The starting design is an antibody Fv modelled against an ACT domain-containing protein from Eubacteriales. Its heavy chain (HC) reaches a helix and a neighbouring strand, mainly through CDR-H3, while its light chain (LC) covers the sheet and an adjoining loop.

Target sequence: MERTLRAFIPNEPEVMMRVLALLKRKGYQMSKILMEESTMEAGAWLHITFNAESPLFSGAVNTLCKVVDVSAVEEVD

Starting design: VH: QVQLQQSGAELVKPGASVKLSCKASGYDFDDYYMHWVKQRPGQGLEWIGEIDTEDGETNYNQIFEGKATLTVDKSSTTAYLQLSSLTSEDSAVYYCARTLKGKSARFYWGQGTSVTVSS VL: DIVMTQSPSSLTVTAGEKVTMTCKSSQSLQYEGNPLQQLTWYQQIPGQPPKLLIYWASYRDSGVPDRFTGSGSGTDFTLTISSVQAEDLAVYYCQNLYSTPHTFGVGTKLELK

Predicted complex (target, then binder):
């Protein structure tokens, strides 16, 4: 079953690339990726949908939460 | 769909203990903390504590240490709140609520369980 | 422990009016280097569990009407309802998510005339 996270990061393409590279290195397969500038605070929401072949979802949450530039992680319905 | 199904109302005597349950379904239990919150009739909300559903590690509000014990049963995806040495001060509605572990702020709440302590 | 002070304790207004209520924390709810405020707002209709309205001080939860706006930073936070509706009769609570214990304010009760 596909699951989607969104992470709050600086609105900088290199941060997005580092996050995605890290998840790829850990074996996560991502079927959708969307980065959307925040209208509220300086930064952006990075939405990532993981396909059913990805490793355990909790590992992705933990990985994102350890990134210093990631300010928040939420699961999206 | 996410559901937190809490156990039914309890009528208990002073000095007894009670164990309330919160059955989680529709999501991966191990990905979320479970929180418990107390609300006395006509009063505000008090955070009791949280439990890591994977390893059972707890964080309590100090005012509930000695009163409340949080546990989980991973095989049944159920969280428990045990209240000991009940007094009329413990008469309240008790809510469970979950948050994604890590850097999340979104609580999802159960329907609450009413506990009435009377002689 | 972080103390959350809400004001006013109650408000009585006419439907369609703008309502503003405040929540003040005893210390900043912003981690250094993190732009997101560790503050949530809940709506509690009598007889129901609290419902998440606003998280990180300014983000509306899914399904929350646009008339609800959260703002503020540091220690001073505001919840605004731009045009109060009958279904908005409730008690509104703020909660600290900066540190444990995750304390709540005592609430602001909203009543309609």
């Amino acid at each position: 079953m596909e699951r989607t996270l969104r992470a709050f990061i600086p609105n900088e393409p290199e941060v997005m690339m580092r996050v995605l590279a890290l998840l790829k290195r850990k074996g996560y397969q991502m079927s959708k990726i969307l980065m959307e500038e925040s209208t509220m605070e300086a930064g952006a929401w990075l939405h990532i949908t993981f396909n059913a072949e990805s490793p355990l979802f909790s590992g992705a949450v933990n990985t994102l939460c350890k990134v210093v530039d990631v300010s928040a992680v939420e699961e999206v319905d | 769909q996410v559901q937190l199904q809490q156990s039914g109302a309890e009528l208990v005597k002073p000095g007894a203990s009670v164990k309330l349950s919160c059955k989680a379904s529709g999501y991966d239990f191990d990905d979320y903390y479970m929180h418990w919150v107390k609300q006395r009739p006509g009063q505000g909300l008090e955070w009791i504590g949280e439990i890591d559903t994977e390893d059972g590690e707890t964080n309590y509000n100090q005012i509930f240490e000695g009163k409340a014990t949080l546990t989980v049963d991973k095989s049944s995806t159920t969280a428990y709140l045990q209240l000991s040495s009940l007094t009329s001060e413990d008469s309240a509605v008790y809510y469970c609520a979950r948050t994604l572990k890590g850097k999340s702020a979104r609580f999802y709440w159960g329907q609450g369980t009413s506990v009435t302590v009377s002689s | 422990d972080i103390v959350m002070t809400q004001s006013p304790s109650s408000l009585t207004v006419t439907a369609g009016e703008k309502v503003t209520m405040t929540c003040k924390s005893s210390q900043s709810l912003q981690y250094e280097g993190n732009p997101l405020q560790q503050l949530t707002w809940y709506q509690q209709i009598p007889g129901q569990p609290p419902k998440l309205l606003i998280y990180w001080a300014s983000y509306r939860d899914s399904g929350v009407p646009d008339r609800f706006t959260g703002s503020g930073s540091g220690t001073d936070f505001t919840l605004t309802i731009s045009s109060v509706q009958a279904e908005d009769l409730a008690v509104y609570y703020c909660q600290n998510l900066y540190s444990t214990p995750h304390t709540f304010g005592v609430g602001t009760k909203l009543e309609l005339k």

All structures and binding effects described here are computed, not measured. Numbering is sequential along each chain; antibody residues are marked HC or LC, and unmarked residues belong to the target.

The first mutant, HC K101M/K103W, changes two CDR-H3 lysines. HC K101 only grazes V61 and C65, whereas HC K103 hydrogen-bonds to the backbone of C65, V70 and V73 and lies against S71 and A72. The prediction is a large regression from the starting design. No reliable pose emerges. Losing the lysine's backbone-binding amine is a plausible cause, but the two substitutions cannot be separated.

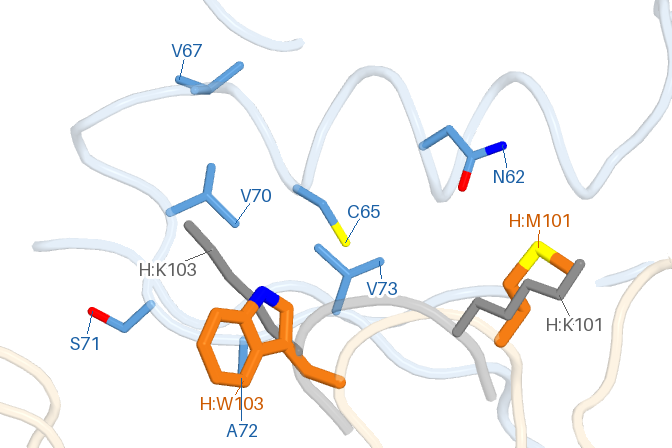
HC K101M/K103W near target C65, V70 and V73, with old side chains gray, new ones orange and target residues blue. Here and below, any dashes link polar atoms that lie close in one sampled model; a bond that most other predictions lack is treated as absent in the text.

LC L36F enlarges a CDR-L1 leucine resting on F8, E41 and S71. Computationally, this mutant binds more favorably than the start, and it becomes the working design. The ring keeps those partners and adds W45 and A72, suggesting that this partly aromatic patch suits a broader hydrophobic side chain.

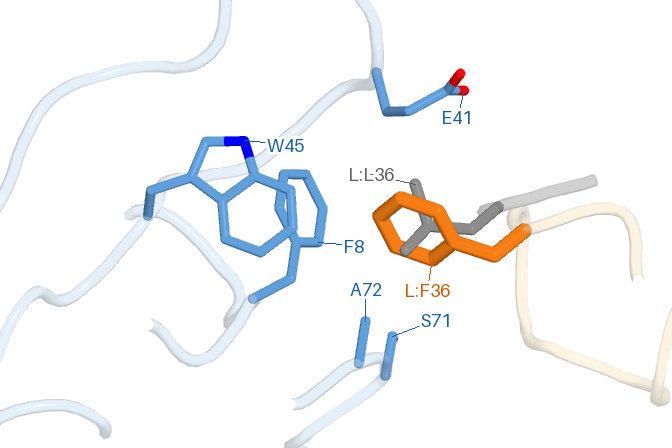
LC L36F with target F8, E41, W45, S71 and A72.

In CDR-H3, HC L100F replaces a leucine touching V61 and E74. Predicted binding improves, and the substitution is kept. Phenylalanine also reaches F57, V73 and E75, probably filling the space between helix and strand more completely.

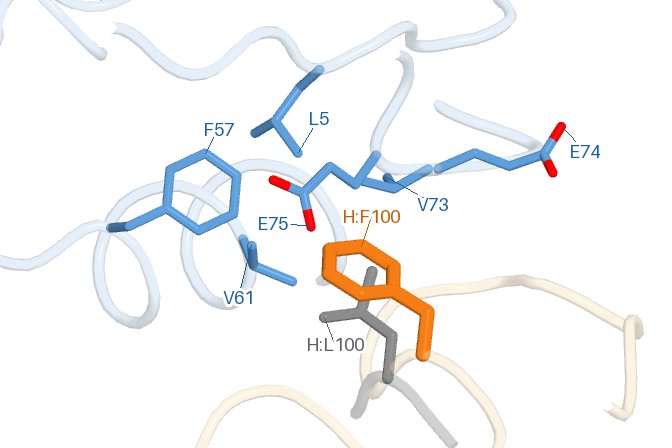
HC L100F with target F57, V61 and V73 to E75.

HC R106N exchanges the CDR-H3 arginine that forms a salt bridge with E74. The modelled result is a step back from the working design. The short, neutral asparagine finds no stable partner, so the lost charge pair is the likely cost.

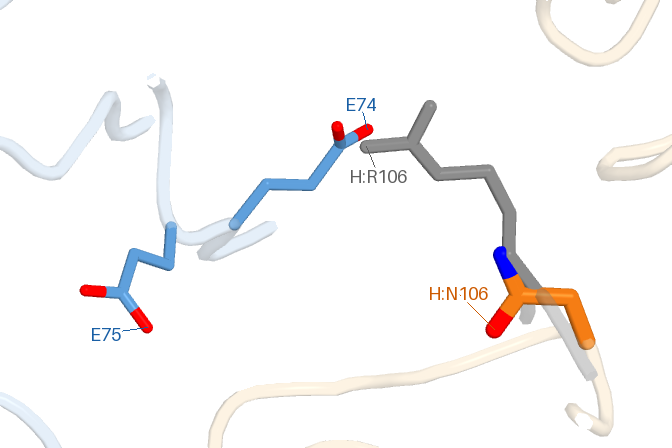
HC R106N with target E74 and E75.

LC S58Y alters a CDR-L2 serine that now only brushes M40 and E41. In the model, this mutant binds comparably to the working design, and serine stays. Tyrosine lies against both loop residues and hydrogen-bonds to E41, yet these added contacts bring no evident gain.

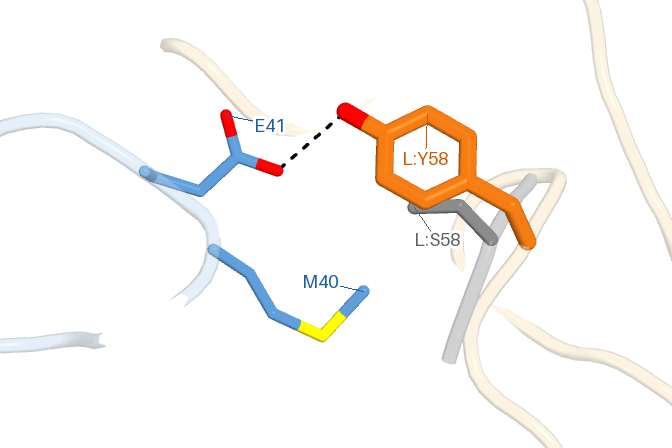
LC S58Y with target M40 and E41.

Next door, LC Y59S substitutes a tyrosine lying against M40. Binding is predicted to be impaired. Serine makes no lasting contact, presumably because it is too short to cover the methionine.

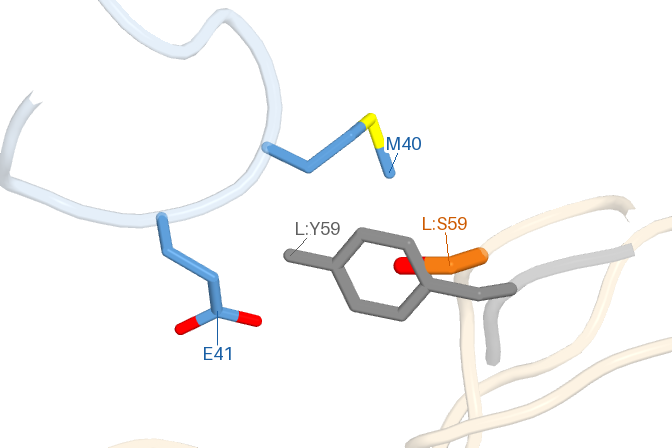
LC Y59S with target M40 and E41.

HC R106L puts a hydrophobic residue in place of the arginine paired with E74. The prediction is a regression from the working design. Like asparagine, leucine fails to engage the target, which again points to the value of the salt bridge.

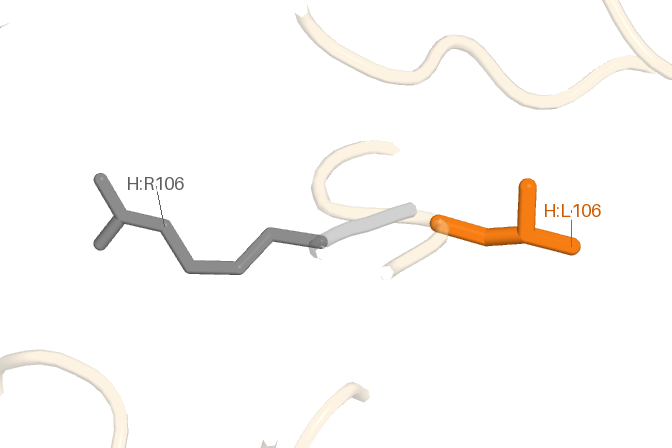
HC R106L, with the old binder laid onto the new pose and no target residue close enough to be drawn.

HC F100M trades the ring contacting F57, V61 and V73 to E75 for a flexible chain. Computationally, this mutant binds less favorably than the working design. Methionine retains only E75, suggesting that hydrophobicity is insufficient without the ring's shape and bulk.

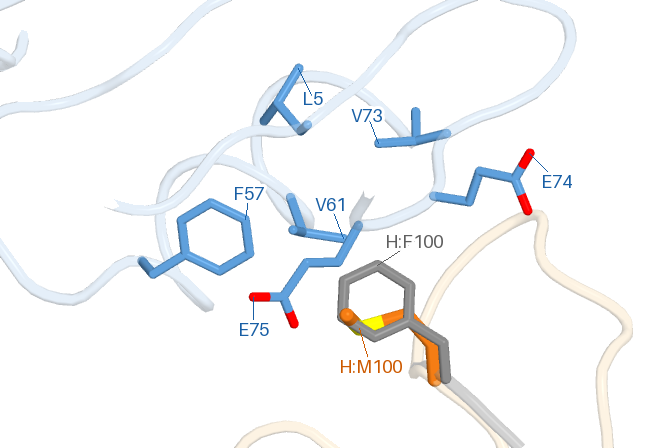
HC F100M with target F57, V61 and V73 to E75.

LC P35L replaces a CDR-L1 proline touching F8, E41 and S71. The variant shows improved predicted binding and becomes the working design. Leucine stays on F8, and its backbone hydrogen-bonds to S71. Removing proline frees a backbone NH and relaxes the loop, either of which may help.

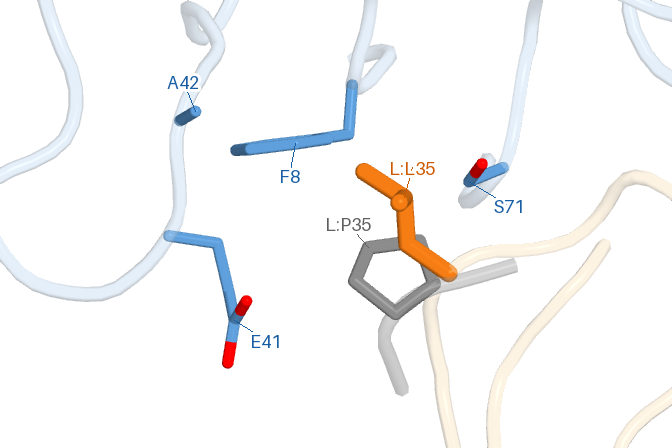
LC P35L with target F8, E41 and S71.

LC Y59T revisits the tyrosine, which now rests on both M40 and E41. The computed outcome is a decline from the working design. Threonine scarcely reaches M40; as with serine, a small hydroxyl-bearing residue seems unable to stand in for the aromatic surface.

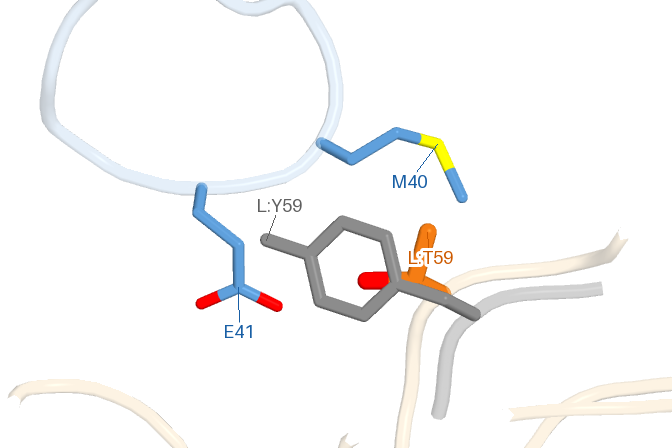
LC Y59T with target M40 and E41.

In CDR-H1, HC D28T changes an aspartate that lies against R3 and forms a salt bridge with it. This mutant is computed to bind more favorably than the working design and is carried forward. Threonine keeps the packing and offers R3 a neutral hydrogen bond. The contacts do not explain the gain, although HC D31 also pairs with R3 and may make a second acid unnecessary.

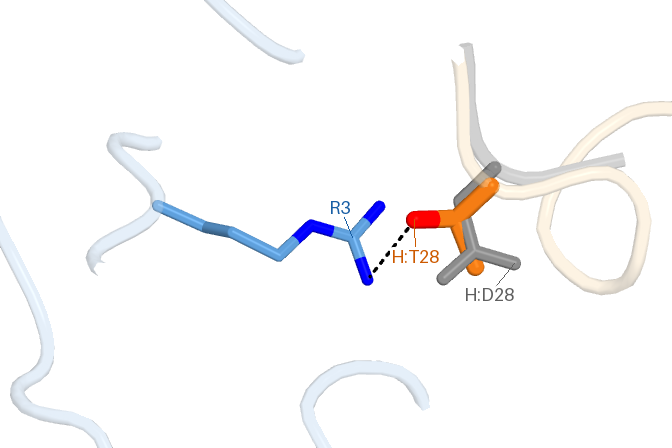
HC D28T with target R3.

LC N34F replaces a CDR-L1 asparagine that sits against S71 and hydrogen-bonds to its backbone. Predicted binding is severely impaired. Phenylalanine hardly meets S71, and both LC L35 and HC K103 lose their contacts with that residue. A compact polar side chain appears to secure this stretch of strand in a way the ring cannot.

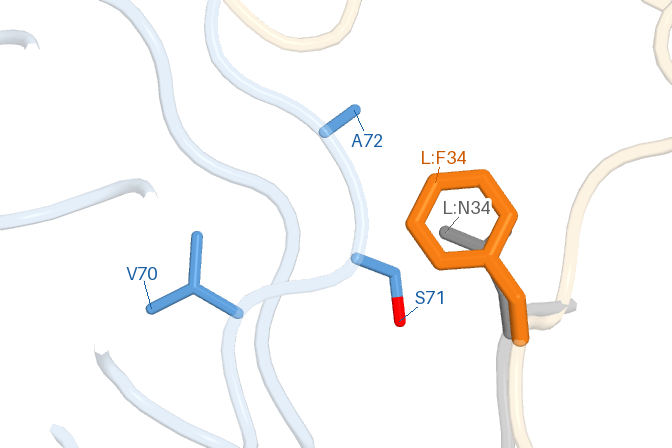
LC N34F with target V70, S71 and A72.

HC G102M adds a side chain where CDR-H3 passes lightly over V61, C65 and V73. The prediction is a large regression from the working design. Methionine meets C65, but HC F100 loses a contact with L5, HC K103 its packing on V73, and HC S104 its hydrogen bond to E74. The loop probably needs glycine's small size or backbone freedom to seat its neighbours.

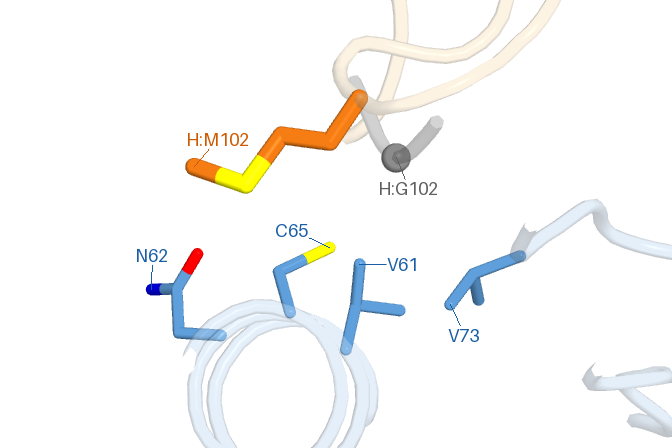
HC G102M with target V61, C65 and V73.

HC F100L restores the original leucine where phenylalanine now contacts L5, F57, V61 and V73 to E75. Computationally, this mutant binds far less favorably than the working design. Leucine keeps F57, V61 and E75 but misses the rest, and HC K103 slips off S71 and A72. As with methionine, an aliphatic chain seems to fill the site less well.

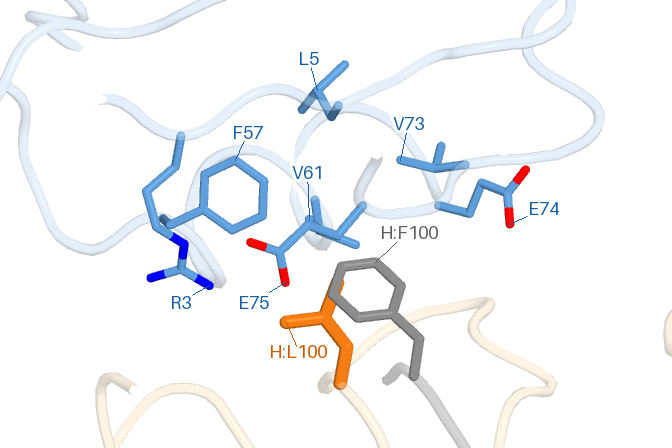
HC F100L with target L5, F57, V61 and V73 to E75.

HC Y32N shortens the CDR-H1 tyrosine that hydrogen-bonds to E75. Binding is predicted to be greatly impaired. Asparagine holds no target residue, HC D31 comes close to the like-charged E75, and CDR-H3 loses packing on F57, S71 and A72. The tyrosine may therefore position the surrounding loops as well as bond to the glutamate.

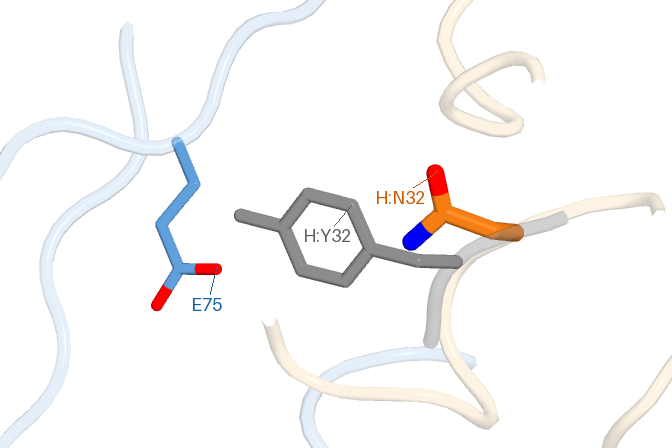
HC Y32N with target E75.

The double mutant HC S104L/LC Y55N changes a CDR-H3 serine hydrogen-bonded to E74 and a framework tyrosine hydrogen-bonded to R6. The modelled result is an improvement on the working design, and both substitutions are kept. HC L104 settles on S71 and A72, while LC N55 has no steady partner. Elsewhere, HC V2 and HC R98 engage D77, the latter by a salt bridge, and HC K103 bonds to the V67 backbone. LC F36 leaves W45 and A72, and LC L35 loses its hydrogen bond to S71. The gain may reflect this broader reseating, and neither substitution can be credited alone.

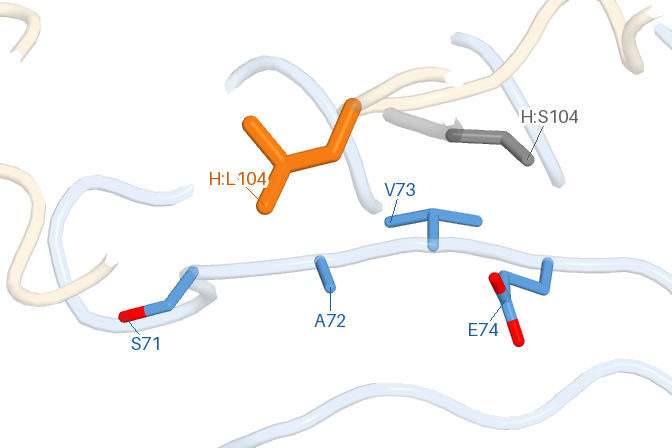
HC S104L with target S71 to E74.

HC R106W replaces the arginine, which still pairs with E74 but also sits near the positively charged R6. In the model, this mutant binds less favorably than the working design. Tryptophan hydrogen-bonds to E74, while the HC V2 contact with D77 and the HC L104 contact with S71 disappear. Taken with asparagine and leucine, this suggests that the salt bridge is worth the nearby repulsion.

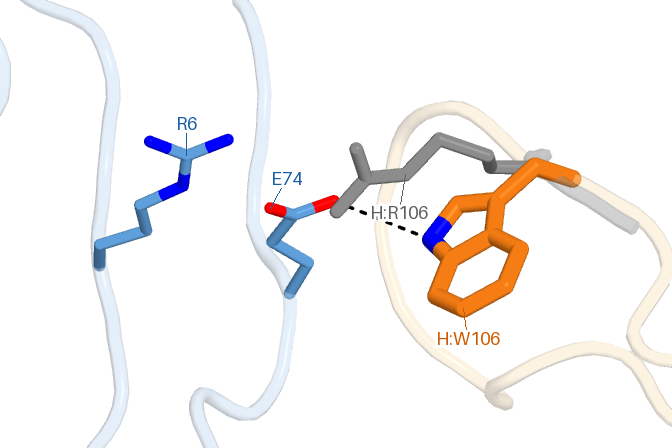
HC R106W with target R6 and E74.

The best design overall carries HC D28T/L100F/S104L and LC P35L/L36F/Y55N. Its interface is modelled with confidence, and it is predicted to bind far better than the start.

Final design: VH: QVQLQQSGAELVKPGASVKLSCKASGYTFDDYYMHWVKQRPGQGLEWIGEIDTEDGETNYNQIFEGKATLTVDKSSTTAYLQLSSLTSEDSAVYYCARTFKGKLARFYWGQGTSVTVSS VL: DIVMTQSPSSLTVTAGEKVTMTCKSSQSLQYEGNLFQQLTWYQQIPGQPPKLLINWASYRDSGVPDRFTGSGSGTDFTLTISSVQAEDLAVYYCQNLYSTPHTFGVGTKLELK

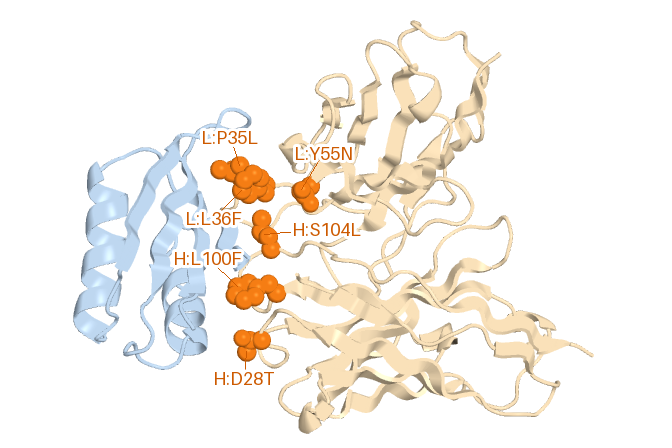
The final complex, with the target pale blue, the binder pale orange and side chains that differ from the start as orange spheres.

Against this target, the predictions favor hydrophobic packing combined with polar anchors along the strand from S71 to E75. Phenylalanine suits HC 100, between helix and strand; leucine at LC 35 and phenylalanine at LC 36 suit the F8 patch; and tyrosine at LC 59 covers M40. The favored anchors are asparagine at LC 34 for the S71 backbone, arginine at HC 106 for E74 and tyrosine at HC 32 for E75, with threonine preferred to aspartate at HC 28 beside R3. Lysine at HC 103 and leucine at HC 104 also belong to the best interface, although neither is tested alone.

The predictions argue against bulk at HC 102 or LC 34, aliphatic residues at HC 100, small ones at HC 32 or LC 59, and neutral ones at HC 106. Extra contacts alone, as at LC 58, need not strengthen predicted binding.